Interviewer: The target is a transcription regulator PadR N-terminal domain-containing protein from Pseudonocardiaceae: MVARREPKMTLPTQLVLGVLLAEPDKEHYGLEVCQAAGLPSGTVHPILARLESCGWVTSQWEEVDPREQGRPRRRYYRMTPDGVAAAQAAVARAHGSITRLGLLRAHPAGGT

The starting antibody Fv, numbered sequentially along each chain, is: VH: EVQLVQSGAEVKKPGESLKISCKGSGYDFILYAIGWVRQMPGKGLEWMGYIAPLVNLIRYSEKFKVQVTISADKSISTAYLQWSSLKASDTAMYYCARHAGFFNVRSPMDVWGQGTLVTVSS VL: DIVMTQTPLSLSVTPGQPASISCRSSQSLLDSLGNTYLHWYLQKPGQSPQLLIYEVSNRASGVPDRFSGSGSGTDFTLKISRVEAEDVGVYYCMQSLKTPATFGQGTKVEIK

The predicted pose of the binder on its target:
């Protein structure tokens, strides 16, 4: 197994983790994470992919036929138990960095 | 110094509205969940719900879900608890408290406000 | 909801003597990573609750070492090795594993 690298704690990554950690036992659709974090899907999905590759998140596809539903399958995400602990620790470490740089003003309203 | 400072005591009549506040200082307000706790006269502590201000996520205890509204104004580091129509049974002390860990609602509540006494009587 | 049951509900203690408070949860408070989300609070007369012990056995900052916590799974104990006058108040256990968080009924500790 290739060693998994912790994701960089950019502000968008912390926002995505904030959504997941606020309800750590819940499964989330990718769109729900985008809406709650106030971030566009082009930002959120790469973050979720990195979280999955490091083992903090797992995902599964909806068990429905897209033709029957008239829409593409949706992907559910959930934090793994190891991911909850690791993400809490990583965000706590990054807090000092963000605070020192003065980056903790209100995050961009979801359209910047 | 991490502090939560609540608005002052309120004396209200049944049917009136009320919004009480909890202002955080000495820490980065948006990174920690704020919980609300009710203590009825002579009774124990009841968890009411929380807000995670960074992502504006709000969850309620089922008992309180339709009775109160939890909100926050991130620009002034303030959380709120609000009633649209008070009842005499809402007479209680109300505390706000911060969950200790970054984005961590499973962490203990480590810093508590001083409490807001709400008295509802005719 | 996880029900938290404290015993006793009231305790009168001679100064300098030990005290012990039991808390039982209706479900295990242990997660798959070995963390246990059981905390103890003290509410002194006329004051807000204050955190004493977090995650079973860790003393909060400034809490004297005469306070200790133990237990696992569903059964937890708070001990005060030598009760002092300043320890008077109501002690609550609380679980934060599942939403809604829940408190025990409280244990009132008085000095004889």
């Amino acid at each position: 197994m290739v060693a998994r690298r912790e994701p960089k704690m950019t502000l968008p990554t912390q926002l995505v983790l904030g959504v997941l950690l606020a309800e750590p036992d819940k499964e989330h659709y990718g769109l729900e994470v985008c809406q709650a974090a106030g971030l566009p899907s082009g930002t959120v999905h790469p973050i979720l992919a990195r979280l999955e590759s490091c083992g903090w998140v797992t995902s599964q596809w909806e068990e429905v036929d897209p033709r029957e539903q008239g829409r593409p399958r949706r992907r559910y995400y959930r934090m793994t138990p190891d991911g909850v602990a690791a993400a809490q620790a990583a965000v706590a470490r990054a807090h000092g960095s963000i605070t020192r740089l003065g980056l903790l003003r209100a995050h961009p309203a979801g359209g910047t | 110094e991490v502090q939560l400072v609540q608005s002052g005591a309120e004396v209200k009549k049944p049917g009136e509205s009320l919004k009480i506040s909890c202002k955080g200082s000495g820490y980065d307000f948006i990174l920690y969940a704020i919980g609300w706790v009710r203590q009825m006269p002579g009774k124990g502590l009841e968890w009411m719900g929380y807000i995670a201000p960074l992502v504006n996520l709000i969850r309620y205890s089922e008992k309180f879900k339709v009775q109160v509204t939890i909100s926050a104004d991130k620009s002034i580091s303030t959380a709120y608890l609000q009633w649209s129509s008070l009842k005499a049974s809402d007479t209680a002390m109300y505390y706000c408290a911060r969950h200790a860990g970054f984005f961590n609602v499973r962490s203990p509540m480590d810093v508590w406000g001083q409490g807001t006494l709400v008295t509802v009587s005719s | 909801d996880i029900v938290m049951t404290q015993t006793p509900l009231s305790l009168s203690v001679t100064p300098g003597q030990p005290a012990s408070i039991s808390c039982r949860s209706s479900q295990s408070l242990l997660d798959s990573l070995g963390n246990t989300y059981l905390h103890w609070y003290l509410q002194k007369p006329g004051q807000s609750p204050q955190l004493l012990i977090y995650e079973v056995s860790n003393r909060a900052s400034g809490v004297p070492d005469r306070f200790s916590g133990s237990g696992s799974g569903t059964d937890f104990t708070l001990k005060i090795s030598r009760v002092e006058a300043e320890d008077v108040g109501v002690y609550y256990c609380m679980q934060s594993l599942k939403t809604p968080a829940t408190f025990g009924q409280g244990t009132k500790v008085e000095i004889k």

Designer: All structures and binding effects here are computed rather than measured, and would need confirming by experiment.

Interviewer: What does VH L57N, in CDR-H2, do in the first round?

Designer: It ranks about level with the start, which stays in place. Leucine rests against target A22, while the polar asparagine only grazes it. The pose shifts and VH V105 also loses its packing on A22, so these nonpolar contacts seem dispensable.

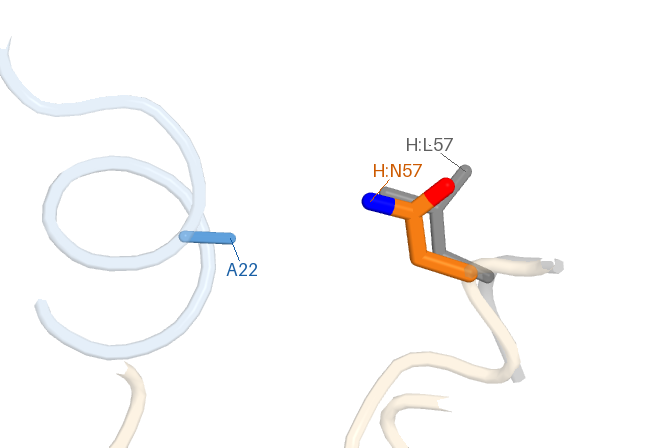
VH L57N beside target A22, with the old binder laid onto the new pose, the old side chain gray, the new one orange and target residues blue. Dashes in these pictures mark polar contacts in a single prediction; the text goes by what most predictions agree on, which may be fewer bonds.

Interviewer: How does VH R106K fare in CDR-H3?

Designer: Predicted affinity is essentially unchanged, and arginine stays. Lysine keeps the salt bridge to target D25 and the contact with P24, and adds packing against E23 and D25. Either positive side chain appears to suit this acidic loop.

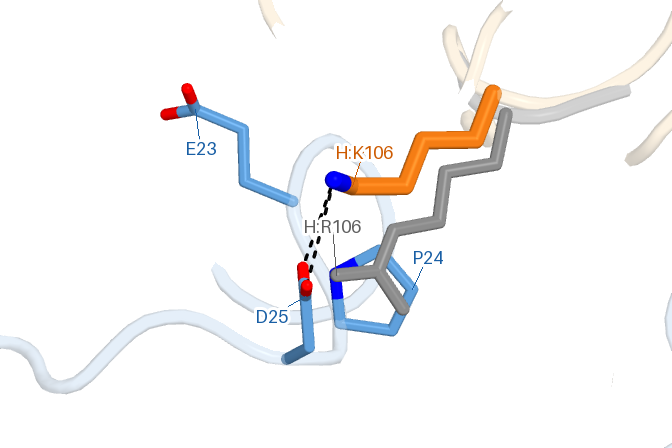
VH R106K with target E23, P24 and D25, the old binder overlaid on the new pose.

Interviewer: What about an aromatic replacement, VH L57Y?

Designer: It is predicted to be tolerated, with no gain to carry forward. Tyrosine still lies against target A22 and reaches E23 as well, while VH R106 loses its packing on target P24 as the pose shifts.

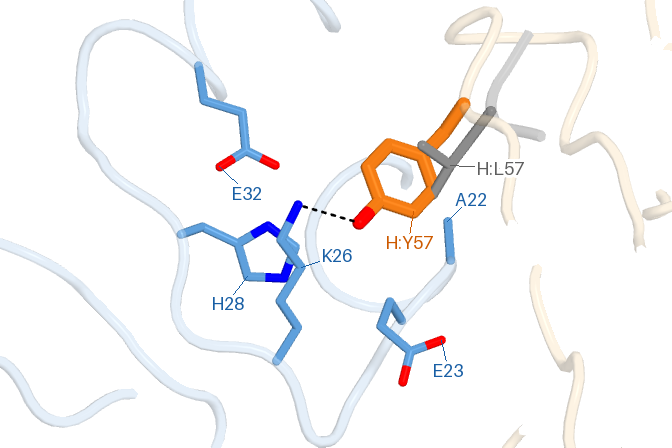
VH L57Y among target A22, E23, K26, H28 and E32.

Interviewer: What happens with VL D31S, in CDR-L1?

Designer: Computed binding goes up sharply, making this the best design so far. Neither residue has a steady target contact, so direct interactions don't explain it. In the shifted pose, VH Y50 hydrogen-bonds to target E23, VH N104 meets P24, and VH V105 trades packing on A22 for a hydrogen bond between backbones, though VH F102 leaves H95. Removing a negative charge may ease the approach to a surface bearing E23, D25 and D82, but that is an inference.

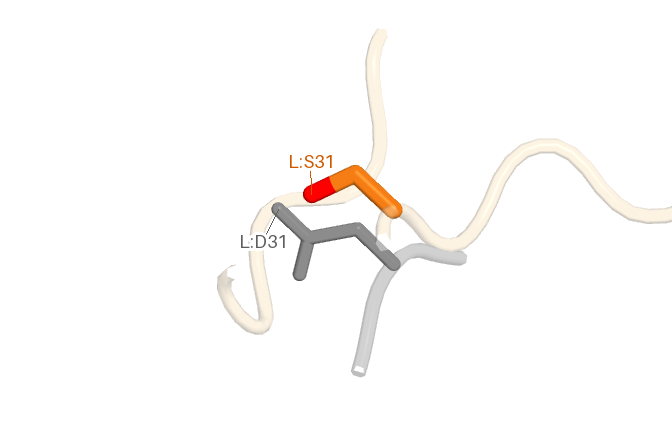
VL D31S, the old binder overlaid on the new pose, with no target residue near enough to draw.

Interviewer: With VL S31 carried forward, what does VH F102S do in CDR-H3?

Designer: The ranking hardly moves, so phenylalanine remains. Serine keeps the backbone hydrogen bond to target Q88 but gives up the ring's packing against Q88 and A92. Meanwhile VH L57 gains contact with target V19 and A36, which may compensate.

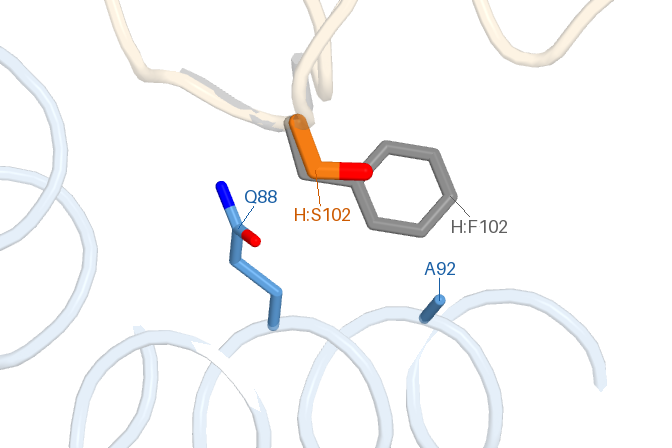
VH F102S beside target Q88 and A92.

Interviewer: And next door, VH G101H?

Designer: Computed binding holds steady, and glycine is retained. Glycine only brushes target Q88, and histidine makes similarly faint contact with Q88 and L103. There seems to be room for a side chain, but little for this one to grip.

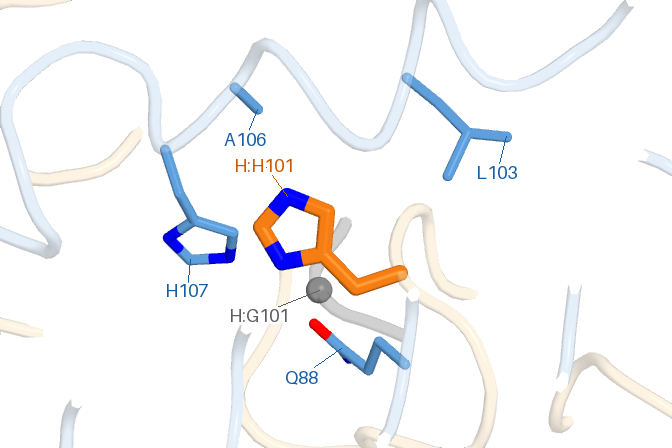
VH G101H with target Q88, L103, A106 and H107.

Interviewer: How does VH I30F, in CDR-H1, compare?

Designer: It ranks alongside the best design so far without displacing it. Isoleucine has no consistent target contact, and after a shift in pose the ring merely skims target H95, probably burying too little surface to matter.

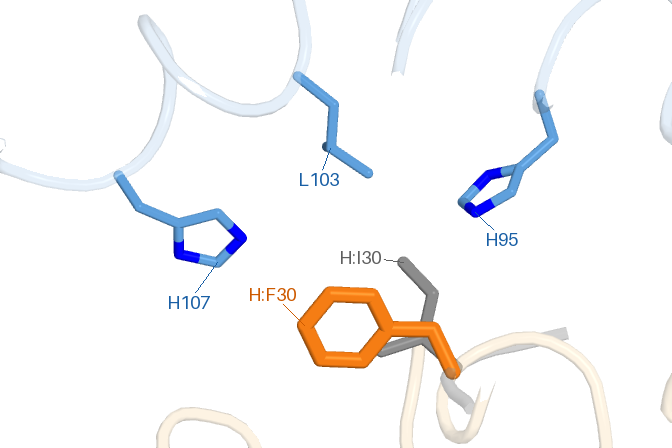
VH I30F with target H95, L103 and H107.

Interviewer: What comes of VH D28Q in the same loop?

Designer: Predicted affinity stays about where it is, so aspartate is kept. Aspartate rests against target H95 and hydrogen-bonds to it, whereas glutamine bonds to that residue's backbone in a shifted pose. A neutral polar group apparently serves as well as a charged one.

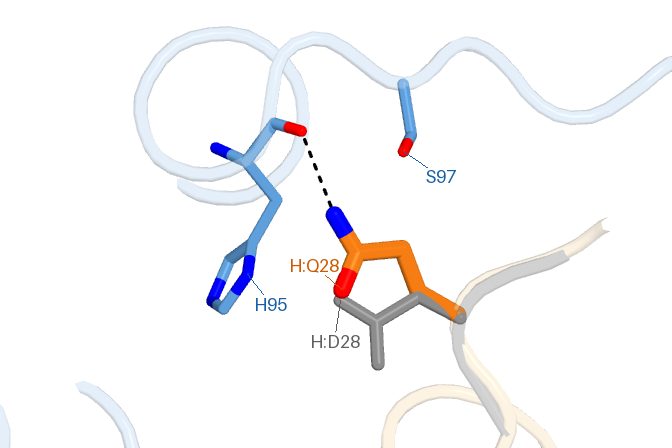
VH D28Q near target H95 and S97, the old binder overlaid on the new pose.

Interviewer: Back in CDR-H2, what is the result for VH L54F?

Designer: Predicted affinity rises, and this becomes the best design so far. Leucine packs against target L15, while phenylalanine spans Q14, L15 and H95. The pose adjusts, also bringing VH L57 against target A36. The broader, flat side chain plausibly covers more of this helical surface.

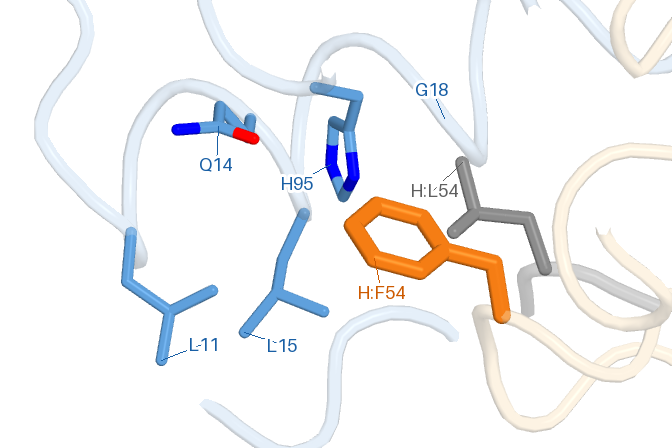
VH L54F among target L11, Q14, L15, G18 and H95.

Interviewer: On that design, how does the framework replacement VL Y54N do?

Designer: It is predicted to be tolerated but isn't adopted. Tyrosine leans on target H107, and asparagine makes no lasting contact with the target. That suggests the aromatic contact contributes little.

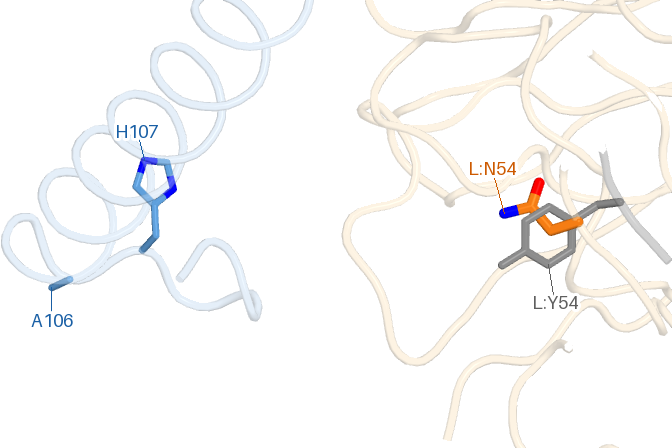
VL Y54N near target A106 and H107.

Interviewer: What does the round with VH Y50L, in CDR-H2, show?

Designer: There is no real change in computed binding, and tyrosine stays. Leucine has no hydroxyl and loses the hydrogen bond to target E23. However, VH R106 gains a salt bridge to E23 and VH V105 packs against A22 again, perhaps offsetting both that loss and the departure of VH L57 from A36.

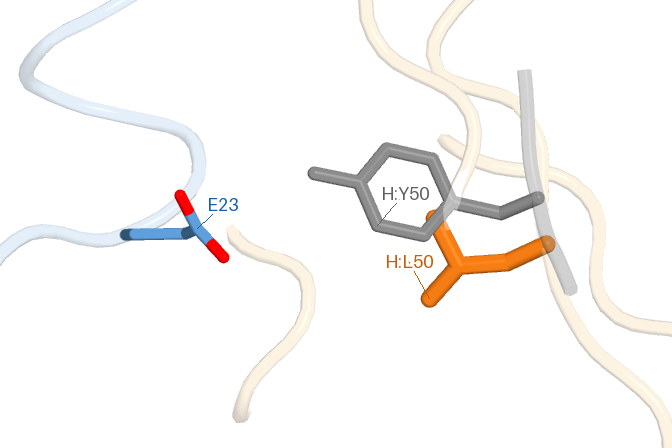
VH Y50L beside target E23.

Interviewer: And VH V55F, further along that loop?

Designer: Predicted affinity falls steeply, so valine is retained. Valine fits against target L15, G18 and V19, while phenylalanine sits on Q14, L15 and G18 in a shifted pose. VH N56 loses its packing and backbone hydrogen bond with target A36, and VH Y50 loses its bond to E23. The shallow hollow that a glycine leaves on a helix may suit valine, with a ring pushing the loop out of place.

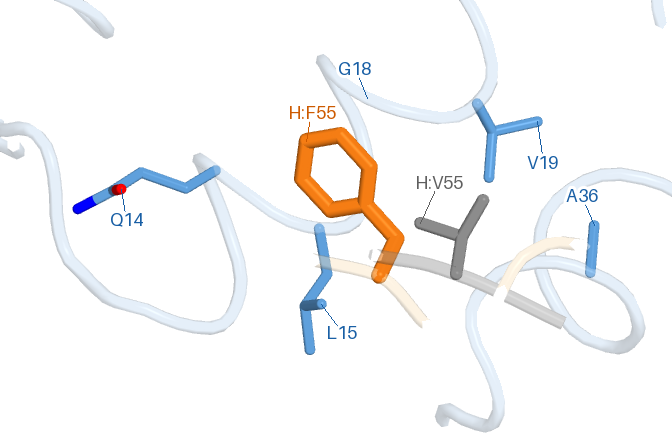
VH V55F among target Q14, L15, G18, V19 and A36.

Interviewer: Where does VH N104D, in CDR-H3, rank?

Designer: It ranks lower and is set aside. Asparagine packs against target P24, whereas aspartate only grazes L21, A22, P24 and Q88. The pose moves, and the backbone hydrogen bond from VH F102 to target Q88 disappears. Since the two side chains are nearly the same size, the likely cause is the added charge or the loss of the amide's hydrogen-bond donor.

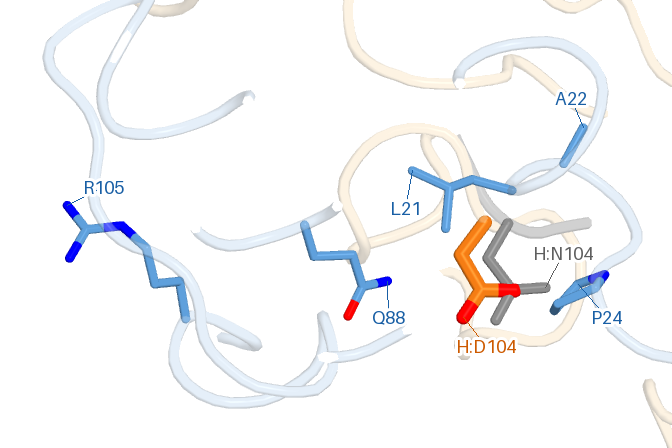
VH N104D with target L21, A22, P24, Q88 and R105.

Interviewer: What happens with VH F54W?

Designer: Computed binding goes down, and phenylalanine stays. Tryptophan leaves target Q14, L15 and H95 to lie against G18 and A22, hydrogen-bonding to the G18 backbone. VH N56 gains a bond to target Q35, but VH V55 loses L15, VH L57 loses A36, and VH F102 loses its bond to Q88. The larger ring seems not to fit where phenylalanine does, and the new hydrogen bonds apparently don't repay the rearrangement.

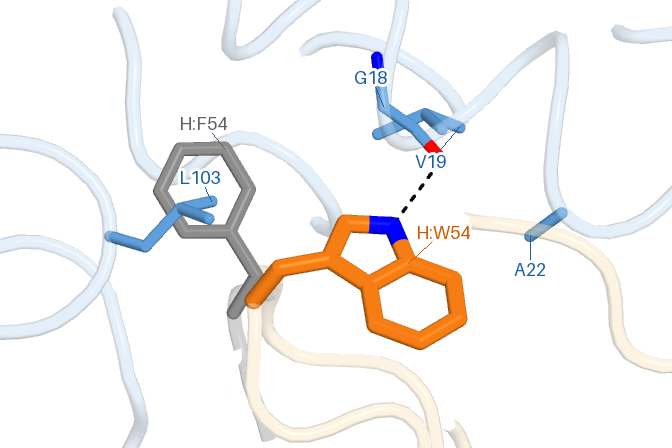
VH F54W with target G18, V19, A22 and L103, the old binder overlaid on the new pose.

Interviewer: How about VH F102I, in CDR-H3?

Designer: This replacement is predicted to be advantageous and gives a new best design so far. Isoleucine keeps the same backbone hydrogen bond to target Q88 and the same packing partners, Q88, V91 and A92, so its own contacts don't explain the gain. Elsewhere, VH F54 reaches target L11 and VH F103 reaches L17. Given that serine roughly matches phenylalanine in an earlier round, the ring's bulk may cancel the benefit of its packing, while isoleucine packs and lets other residues settle.

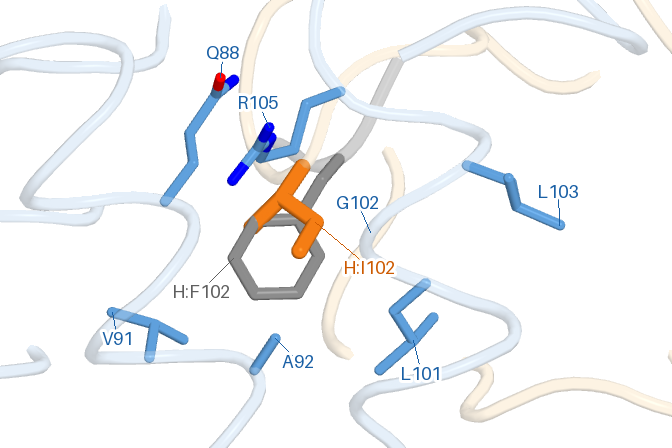
VH F102I with target residues including Q88, V91 and A92.

Interviewer: With VH I102 in place, what does VH L57I do?

Designer: Predicted affinity is about the same, so leucine remains. Isoleucine keeps the contact with target A36 and adds V19. As with asparagine and tyrosine here, the contacts change without moving the ranking.

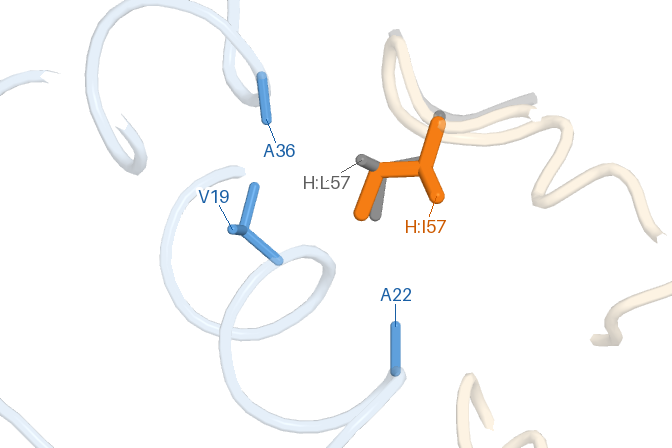
VH L57I beside target V19, A22 and A36.

Interviewer: Which design is best overall?

Designer: The one combining VL D31S with VH L54F/F102I. It ranks far higher than the start, and its interface is predicted with confidence. Its sequence is: VH: EVQLVQSGAEVKKPGESLKISCKGSGYDFILYAIGWVRQMPGKGLEWMGYIAPFVNLIRYSEKFKVQVTISADKSISTAYLQWSSLKASDTAMYYCARHAGIFNVRSPMDVWGQGTLVTVSS VL: DIVMTQTPLSLSVTPGQPASISCRSSQSLLSSLGNTYLHWYLQKPGQSPQLLIYEVSNRASGVPDRFSGSGSGTDFTLKISRVEAEDVGVYYCMQSLKTPATFGQGTKVEIK

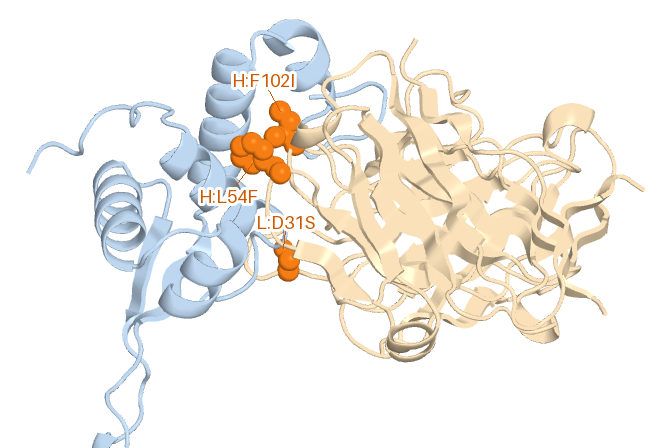
The whole final complex, target pale blue and binder pale orange, with the side chains of VL D31S and VH L54F/F102I as orange spheres.

Interviewer: What does this target want from a binder?

Designer: The predictions favor nonpolar side chains of well-matched size against its helices. In CDR-H2, that means phenylalanine at VH 54 over target L11, Q14 and L15, and a compact valine at VH 55 against L15, G18 and V19, with VH N56 bonding to the backbone of Q35 and A36. In CDR-H3, it means isoleucine at VH 102 against target Q88, V91 and A92. VH F103 covers target L17, G18, L21 and V91, though no replacement tests it.

At the target's acidic loop, the models favor a neutral asparagine at VH 104 against P24, and either arginine or lysine at VH 106 pairs with D25. They strongly prefer serine to aspartate at VL 31, even though it is the neighboring VL S32 and L33 that touch the target. VH 28, 30, 50, 57 and 101 and VL 54 accept the replacements tried with little effect.

The predictions argue against excess bulk, namely tryptophan at VH 54 and especially phenylalanine at VH 55, and against negative charge at VH 104 or VL 31.